A phenylalanine at the end of a charge-rich helix was the most distinctive residue of the site examined on this putative tail fiber assembly protein. The binder was a 69-residue minibinder. All structures and binding effects here were computed, so none should be taken as an experimental result.

Target: MEIITAKNVIAYTNQPDALDMEVAFDHLPGQFVTFTARKDDSAEHGRELYVRAMFGEFGEIRTQAQPEYLPSEAEQQRKLDALQAEATLHIAPLQDAKELKLATPQELDKLEALQRYRIALMRLPQSEGWPSSVTWPEMPQ

Starting binder: DREERRRRAAEALEELLDGFKEDKVSPKYIAKLMRLLRRAAKNAKNPELGEIAEEYVRRFERAVEARRQ

A model of the two together, with the target as the first chain:
């Protein structure tokens, strides 16, 4: 995958290490795709685009106010993983109590609520709002 | 604004140079970067960035040679 060119470079005032631009790659001929190039980008082509843009190869860099923040998929996945782990920790002893026929009715109700909650969490990545507009279920009790 | 852009360009190159010395940036991308910098050094439209490009070409060349030894 090679960079052919880029255009419409934008710098946001609150992100000095990032530039948005439209990039043409050789595997997508005739197309420009939106790309965010970062000074410390994990991808080498992202760091390359940043330096090339800063040296003026892609024209003038326009400065704009920061766009509305939307959480990344990585941020939302980390939150999801944490909530699933917490639910699992609460479920485990209740499940043991159920299996040994030691659970109270209140413990059985809580177990079911936690299991439904964990299923709802499992389905969030398939929802239409994922990852930018997520409706997080509330953990029971 | 123009002074800030120069400062950010130099900072980005300094971080890439440090990353290369620490084996965190591939030699392949350093080679591509050096070609870009040599081209930018010849660009009469932006002589201030050309001077920065020339400086960092020399610094990257020294770093590449030092790593081979």
């Amino acid at each position: 995958m090679e960079i052919i060119t880029a255009k419409n470079v934008i710098a946001y005032t609150n992100q000095p290490d990032a530039l948005d631009m439209e990039v043409a790659f050789d595997h997508l001929p005739g197309q420009f795709v939106t790309f965010t190039a970062r000074k410390d980008d994990s991808a080498e082509h992202g760091r390359e685009l940043y330096v090339r843009a800063m040296f003026g190869e892609f024209g003038e860099i326009r400065t704009q106010a920061q766009p509305e923040y939307l959480p990344s998929e990585a941020e939302q996945q980390r939150k999801l993983d944490a909530l699933q782990a917490e639910a699992t920790l609460h479920i485990a002893p209740l499940q043991d109590a159920k299996e040994l026929k030691l659970a109270t009715p209140q413990e059985l109700d809580k177990l079911e609520a936690l299991q439904r909650y964990r299923i709802a969490l499992m389905r969030l990545p398939q929802s239409e709002g994922w990852p930018s507009s997520v409706t997080w279920p509330e953990m029971p009790q | 604004d123009r002074e800030e852009r120069r400062r950010r360009a130099a900072e980005a190159l300094e971080e890439l140079l440090d990353g290369f010395k620490e084996d965190k940036v591939s030699p392949k991308y350093i080679a591509k970067l050096m070609r870009l910098l040599r081209r930018a050094a010849k660009n009469a439209k932006n002589p201030e960035l050309g001077e920065i490009a020339e400086e960092y070409v020399r610094r990257f060349e020294r770093a590449v040679e030092a790593r081979r030894q």

Round 1 tried R8K/R39M, in the binder's first and second helices. The starting design had no reliable placement on the target, so neither arginine had known partners. Per the model, binding moved downward from the start. The variant could not be placed either, leaving the drop unexplained.

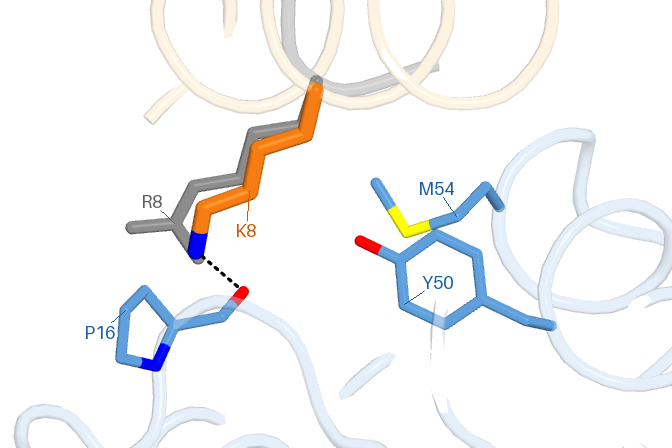
R8K with target Pro16, Tyr50 and Met54, showing the old side chain in gray, the new one in orange and the target residues in blue. Here and below, any dashes link polar atoms that lie close in one sampled model; only those that persist from model to model count as bonds in the text.

Round 2 made R5M/K24R/L36K, in the first helix, the following loop and the second helix, again with no contacts to go on. The prediction was essentially no change in binding. The placement stayed uncertain, and the starting design remained the running best.

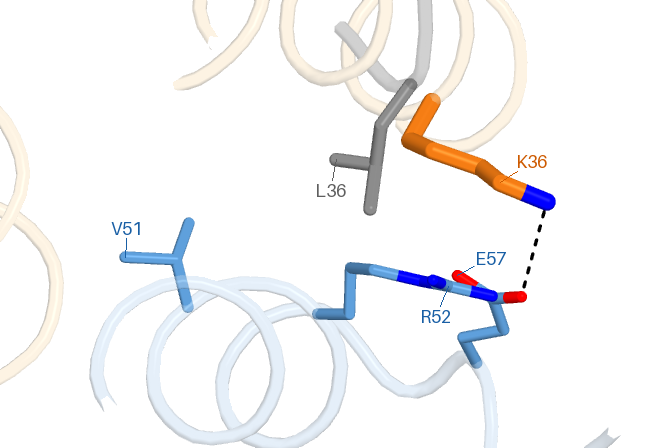
L36K with target Val51, Arg52 and Glu57.

Round 3 put S26N/L37K into the loop and second helix, where neither old residue had a known partner. The variant was predicted to bind less tightly than the running best. No trustworthy complex emerged to suggest why.

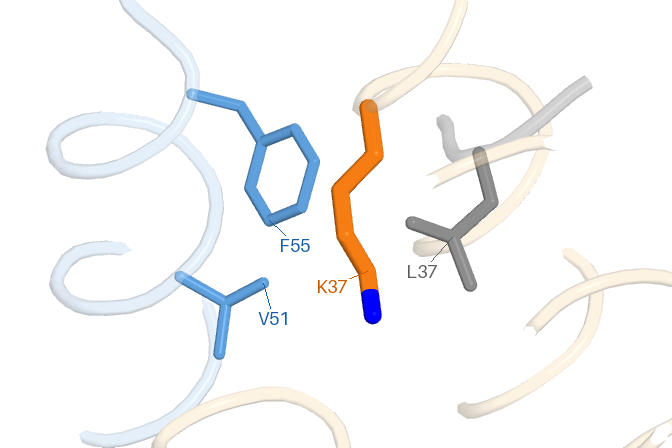
L37K with target Val51 and Phe55.

Round 4 tested R8L/Y29F, replacing an arginine and a tyrosine whose contacts were likewise unknown. The variant was modelled as binding far more strongly and became the running best. The binder now docked convincingly, with Leu8 against target Pro16 and Met54, and Phe29 against target Glu44 and Glu48. Shedding a charge and a hydroxyl probably made these surfaces easier to bury, though neither edit was tested alone.

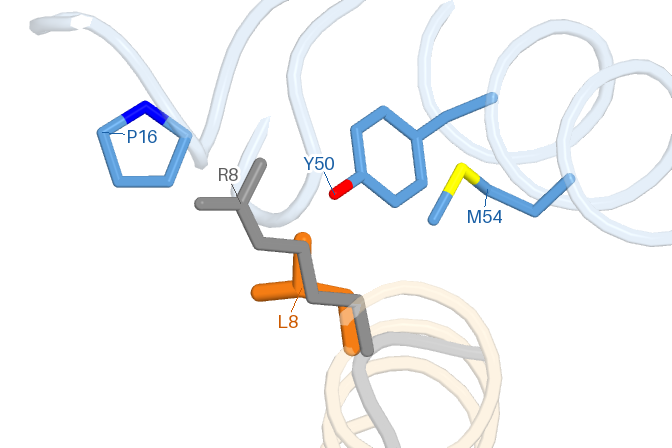
R8L with target Pro16, Tyr50 and Met54.

Round 5 introduced E15A/L16R in the first helix. Binder Glu15 had formed a salt bridge with target Lys39, and Leu16 had rested on target Arg47. Predicted binding was judged far worse. The binder lost its defined placement, plausibly because the pair removed an acid and added a positive charge beside two basic target residues.

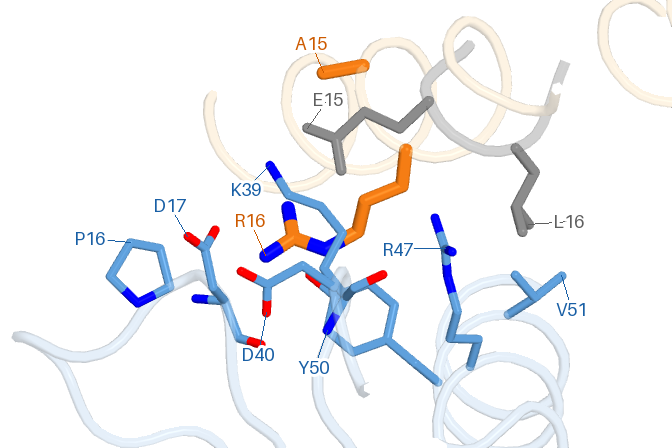
L16R/E15A, overlaid on the earlier design's pose, with target residues including Lys39, Asp40 and Arg47.

Round 6 combined K32H/L49F. In the binder's second helix, Lys32 had paired with target Glu2 and Glu48, while Leu49 in the third had touched target Phe55. Modelled binding fell steeply. His32 hydrogen-bonded to target Arg52 and Glu57 instead, and Phe49 stayed on Phe55, but contacts made by binder Arg5, Leu13 and Ala40 were lost. Giving up the lysine's salt bridges may have let the binder shift.

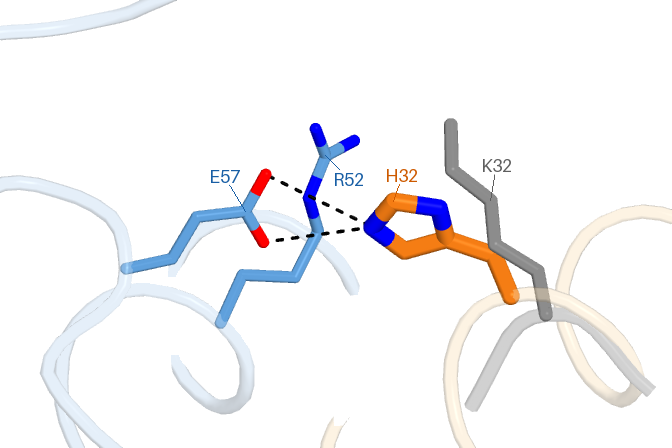
K32H with target Arg52 and Glu57, the old binder overlaid on the new pose.

Round 7 made R2M/G19L, at two first-helix positions without lasting target contacts. The model called this a better binder, and both edits were kept. Met2 still touched nothing consistently and Leu19 only grazed target Arg47, but binder Glu15 gained a salt bridge to that arginine and Leu8 reached target Lys39. Replacing a glycine may have steadied the helix.

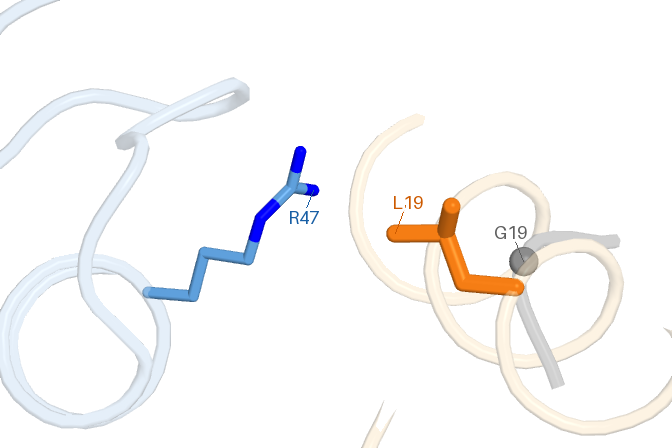
G19L with target Arg47.

Round 8 tried L33F/L36F/L49F. Binder Leu33 had touched target Val51, Leu36 target Glu48 and Arg52, and Leu49 target Phe55. The complex was predicted to be tighter, and this became the running best. Phe33 covered Glu48 and Val51, Phe36 spanned Val51, Arg52 and Phe55, and Phe49 stayed on Phe55. The larger rings probably covered the target helix more fully. Finding L49F in this variant also made K32H the likelier culprit in round 6.

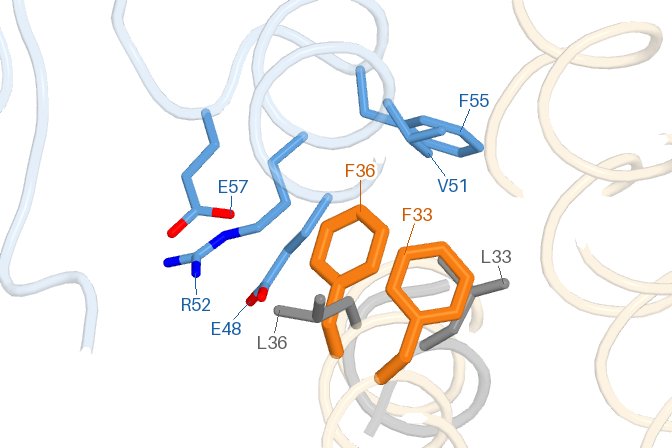
L36F/L33F with target Glu48, Val51, Arg52, Phe55 and Glu57.

Round 9 tested V25L/F33M/F60L. The binder's loop residue Val25 had touched target Glu44, Phe33 had lain on target Glu48 and Val51, and Phe60 had no regular partner. The variant was expected to bind about as strongly as the running best, which stayed in place. Leu25 and Met33 kept the same partners, suggesting that nonpolar bulk could serve at position 33 without a ring.

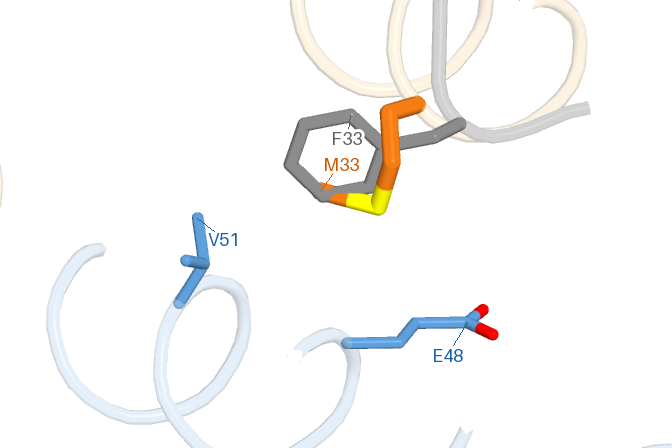
F33M with target Glu48 and Val51.

Round 10 put A40Q/K42R/A44N in and just after the binder's second helix. Of the old residues, only Ala40 had consistently met the target, at Phe55. Predicted binding was judged roughly equivalent, and the edits were not kept. Gln40 still touched Phe55 and Asn44 hydrogen-bonded to its backbone, a bond that perhaps merely replaced one to water.

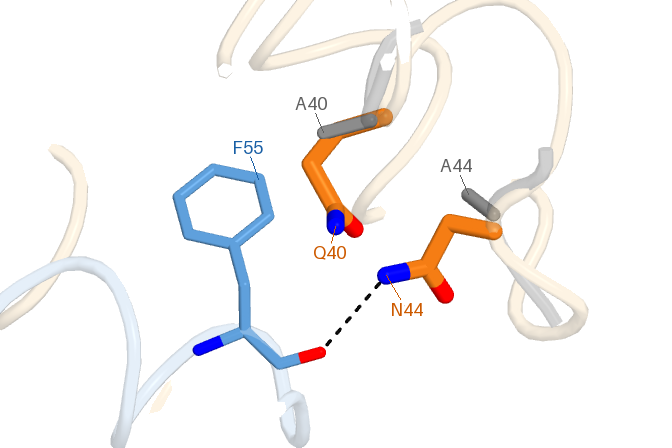
A40Q/A44N with target Phe55.

Round 11 paired A40Q/A53G, changing alanines in the second and third helices that both lay against target Phe55. Per the model, binding moved downward. Gln40 held its contact, but Gly53 hardly reached the ring, and binder Phe36 lost target Val51. Given round 10, the glycine was the likelier cause, as it removed a packing methyl group and tends to loosen helices.

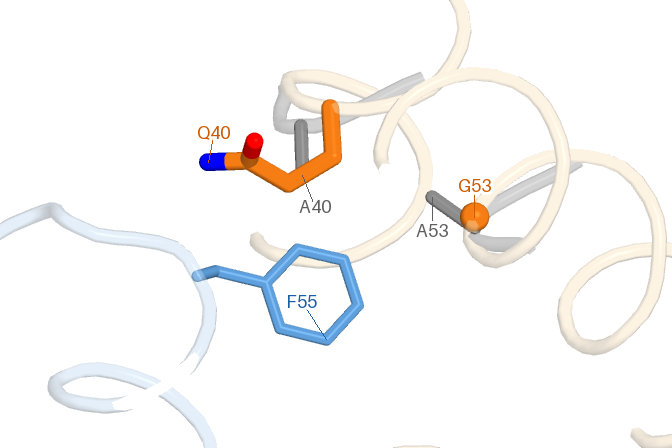
A40Q/A53G with target Phe55.

Round 12 made K28R/A40Q in the second helix, where Lys28 had no stable partner and Ala40 touched target Phe55. The model found no real change in binding, so the running best stood. Arg28 found no partner either, and Gln40 stayed on Phe55. Binder Phe36 again lost target Val51, so that loss alone probably did not explain round 11.

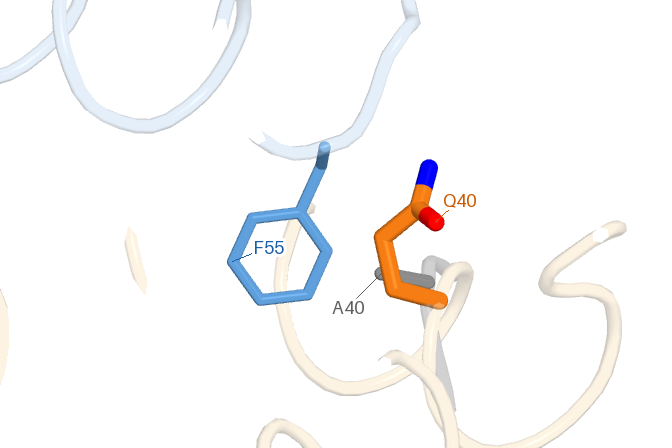
A40Q with target Phe55.

Round 13 tried L16H/K32Y. Binder Leu16 had lain along target Arg47, and Lys32 had formed a salt bridge with target Glu2. The complex was predicted to be much less tight. His16 still met Arg47, but Tyr32 only brushed Glu2, and binder Glu15 lost its bridge to Arg47. Either the more polar residue at 16 or the missing charge at 32 could have been responsible, echoing rounds 5 and 6.

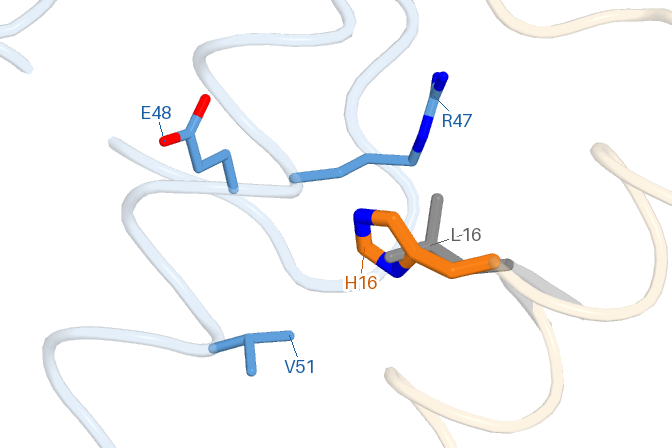
L16H with target Arg47, Glu48 and Val51.

Round 14 introduced L13K/E15D/R39L. Binder Leu13 had sat on target Val51 and Phe55, Glu15 had bridged target Lys39 and Arg47, and Arg39 had been near the similarly charged target Arg52. Modelled binding was far weaker, and the binder could no longer be placed reliably. A lysine on the hydrophobic patch and a shortened acid probably outweighed any relief from repulsion.

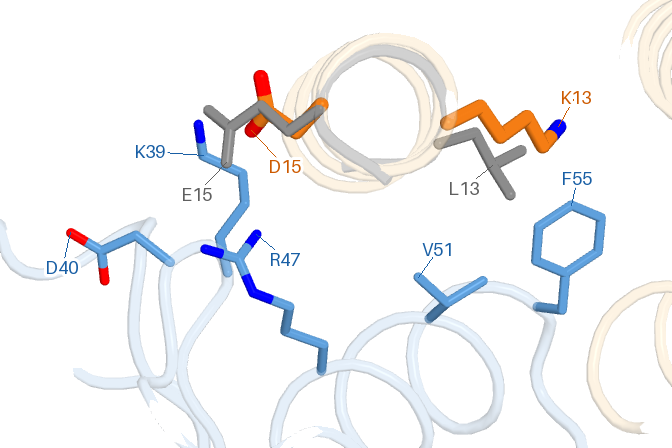
E15D/L13K, overlaid on the earlier design's pose, with target Lys39, Asp40, Arg47, Val51 and Phe55.

Round 15 tested L16I/A40Q, whose old residues had touched target Arg47 and Phe55 respectively. Predicted binding was judged about equal, and the running best was retained. Both contacts survived. Isoleucine presumably suited the hydrocarbon stem of Arg47 much as leucine did.

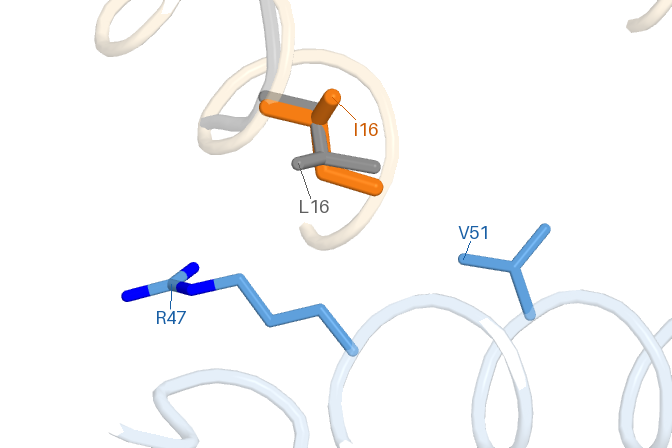
L16I with target Arg47 and Val51.

Round 16 combined R5H/A53R. Binder Arg5 had hydrogen-bonded to the backbone of target Met54 while lying against that residue and Ile61, and Ala53 had touched target Phe55. Computed binding dropped sharply. His5 kept the packing but not the hydrogen bond, and Arg53 still met Phe55, while binder Leu8, Val25 and Phe36 each lost a contact. The missing bond, crowding by the arginine, or both may have been to blame.

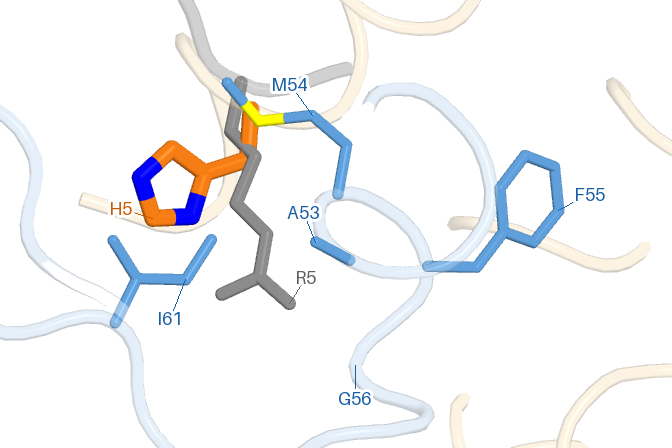
R5H with target residues including Met54, Phe55 and Ile61.

Round 17 made A9I/A12E/E15D in the first helix. Ala9 had just reached target Met54 and Phe55, Ala12 had sat against target Lys39 and Tyr50, and Glu15 had bridged target Lys39 and Arg47. The model called this a worse binder. Ile9 packed more fully and Glu12 paired with Arg47, but Asp15 fell short of both salt bridges. Binder Arg5, Leu8 and Leu13 also lost contacts, suggesting that the bulkier residues had nudged the helix aside.

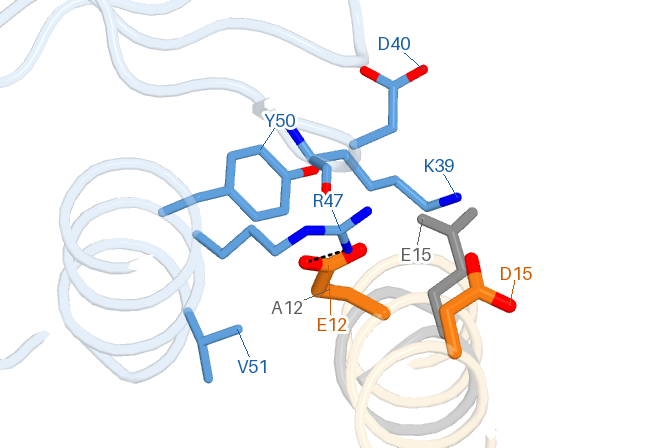
A12E/E15D with target Lys39, Asp40, Arg47, Tyr50 and Val51.

The overall best was the round 8 design, carrying R2M/R8L/G19L/Y29F/L33F/L36F/L49F. It had a confidently modelled interface and far better predicted binding than the start.

Final binder: DMEERRRLAAEALEELLDLFKEDKVSPKFIAKFMRFLRRAAKNAKNPEFGEIAEEYVRRFERAVEARRQ

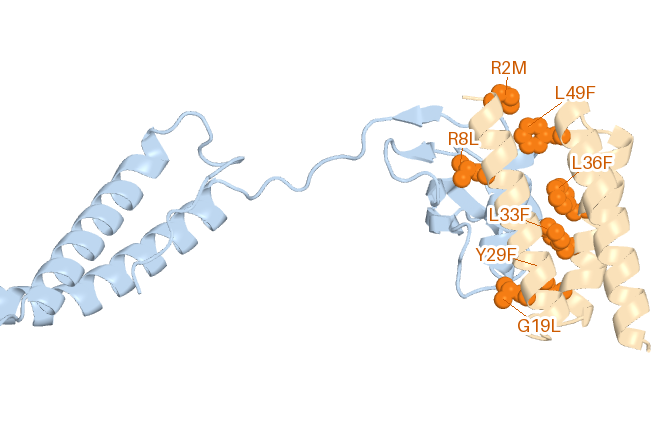
The whole final complex, with the target in pale blue, the binder in pale orange and the side chains that differ from the start as orange spheres.

Taken together, the predictions favored nonpolar cover for the target helix. Binder Leu13, Phe33, Phe36 and Phe49 gathered around target Val51 and Phe55, Leu8 covered target Pro16 and Met54, and Phe29 lay over target Glu44 and Glu48. Binder position 16 took leucine or isoleucine against target Arg47, with Leu19 alongside. Alanine suited positions 12 and 53, while position 40 also tolerated glutamine.

Around that core, the model favored long charged side chains on the binder: Glu15 for target Lys39 and Arg47, Lys32 for target Glu2, and Arg5 for the backbone of target Met54. The changes to avoid, each seen only alongside other edits, were basic or polar residues at 13 and 16, a shortened or missing acid at 15, loss of Lys32 or Arg5, and glycine or arginine at 53.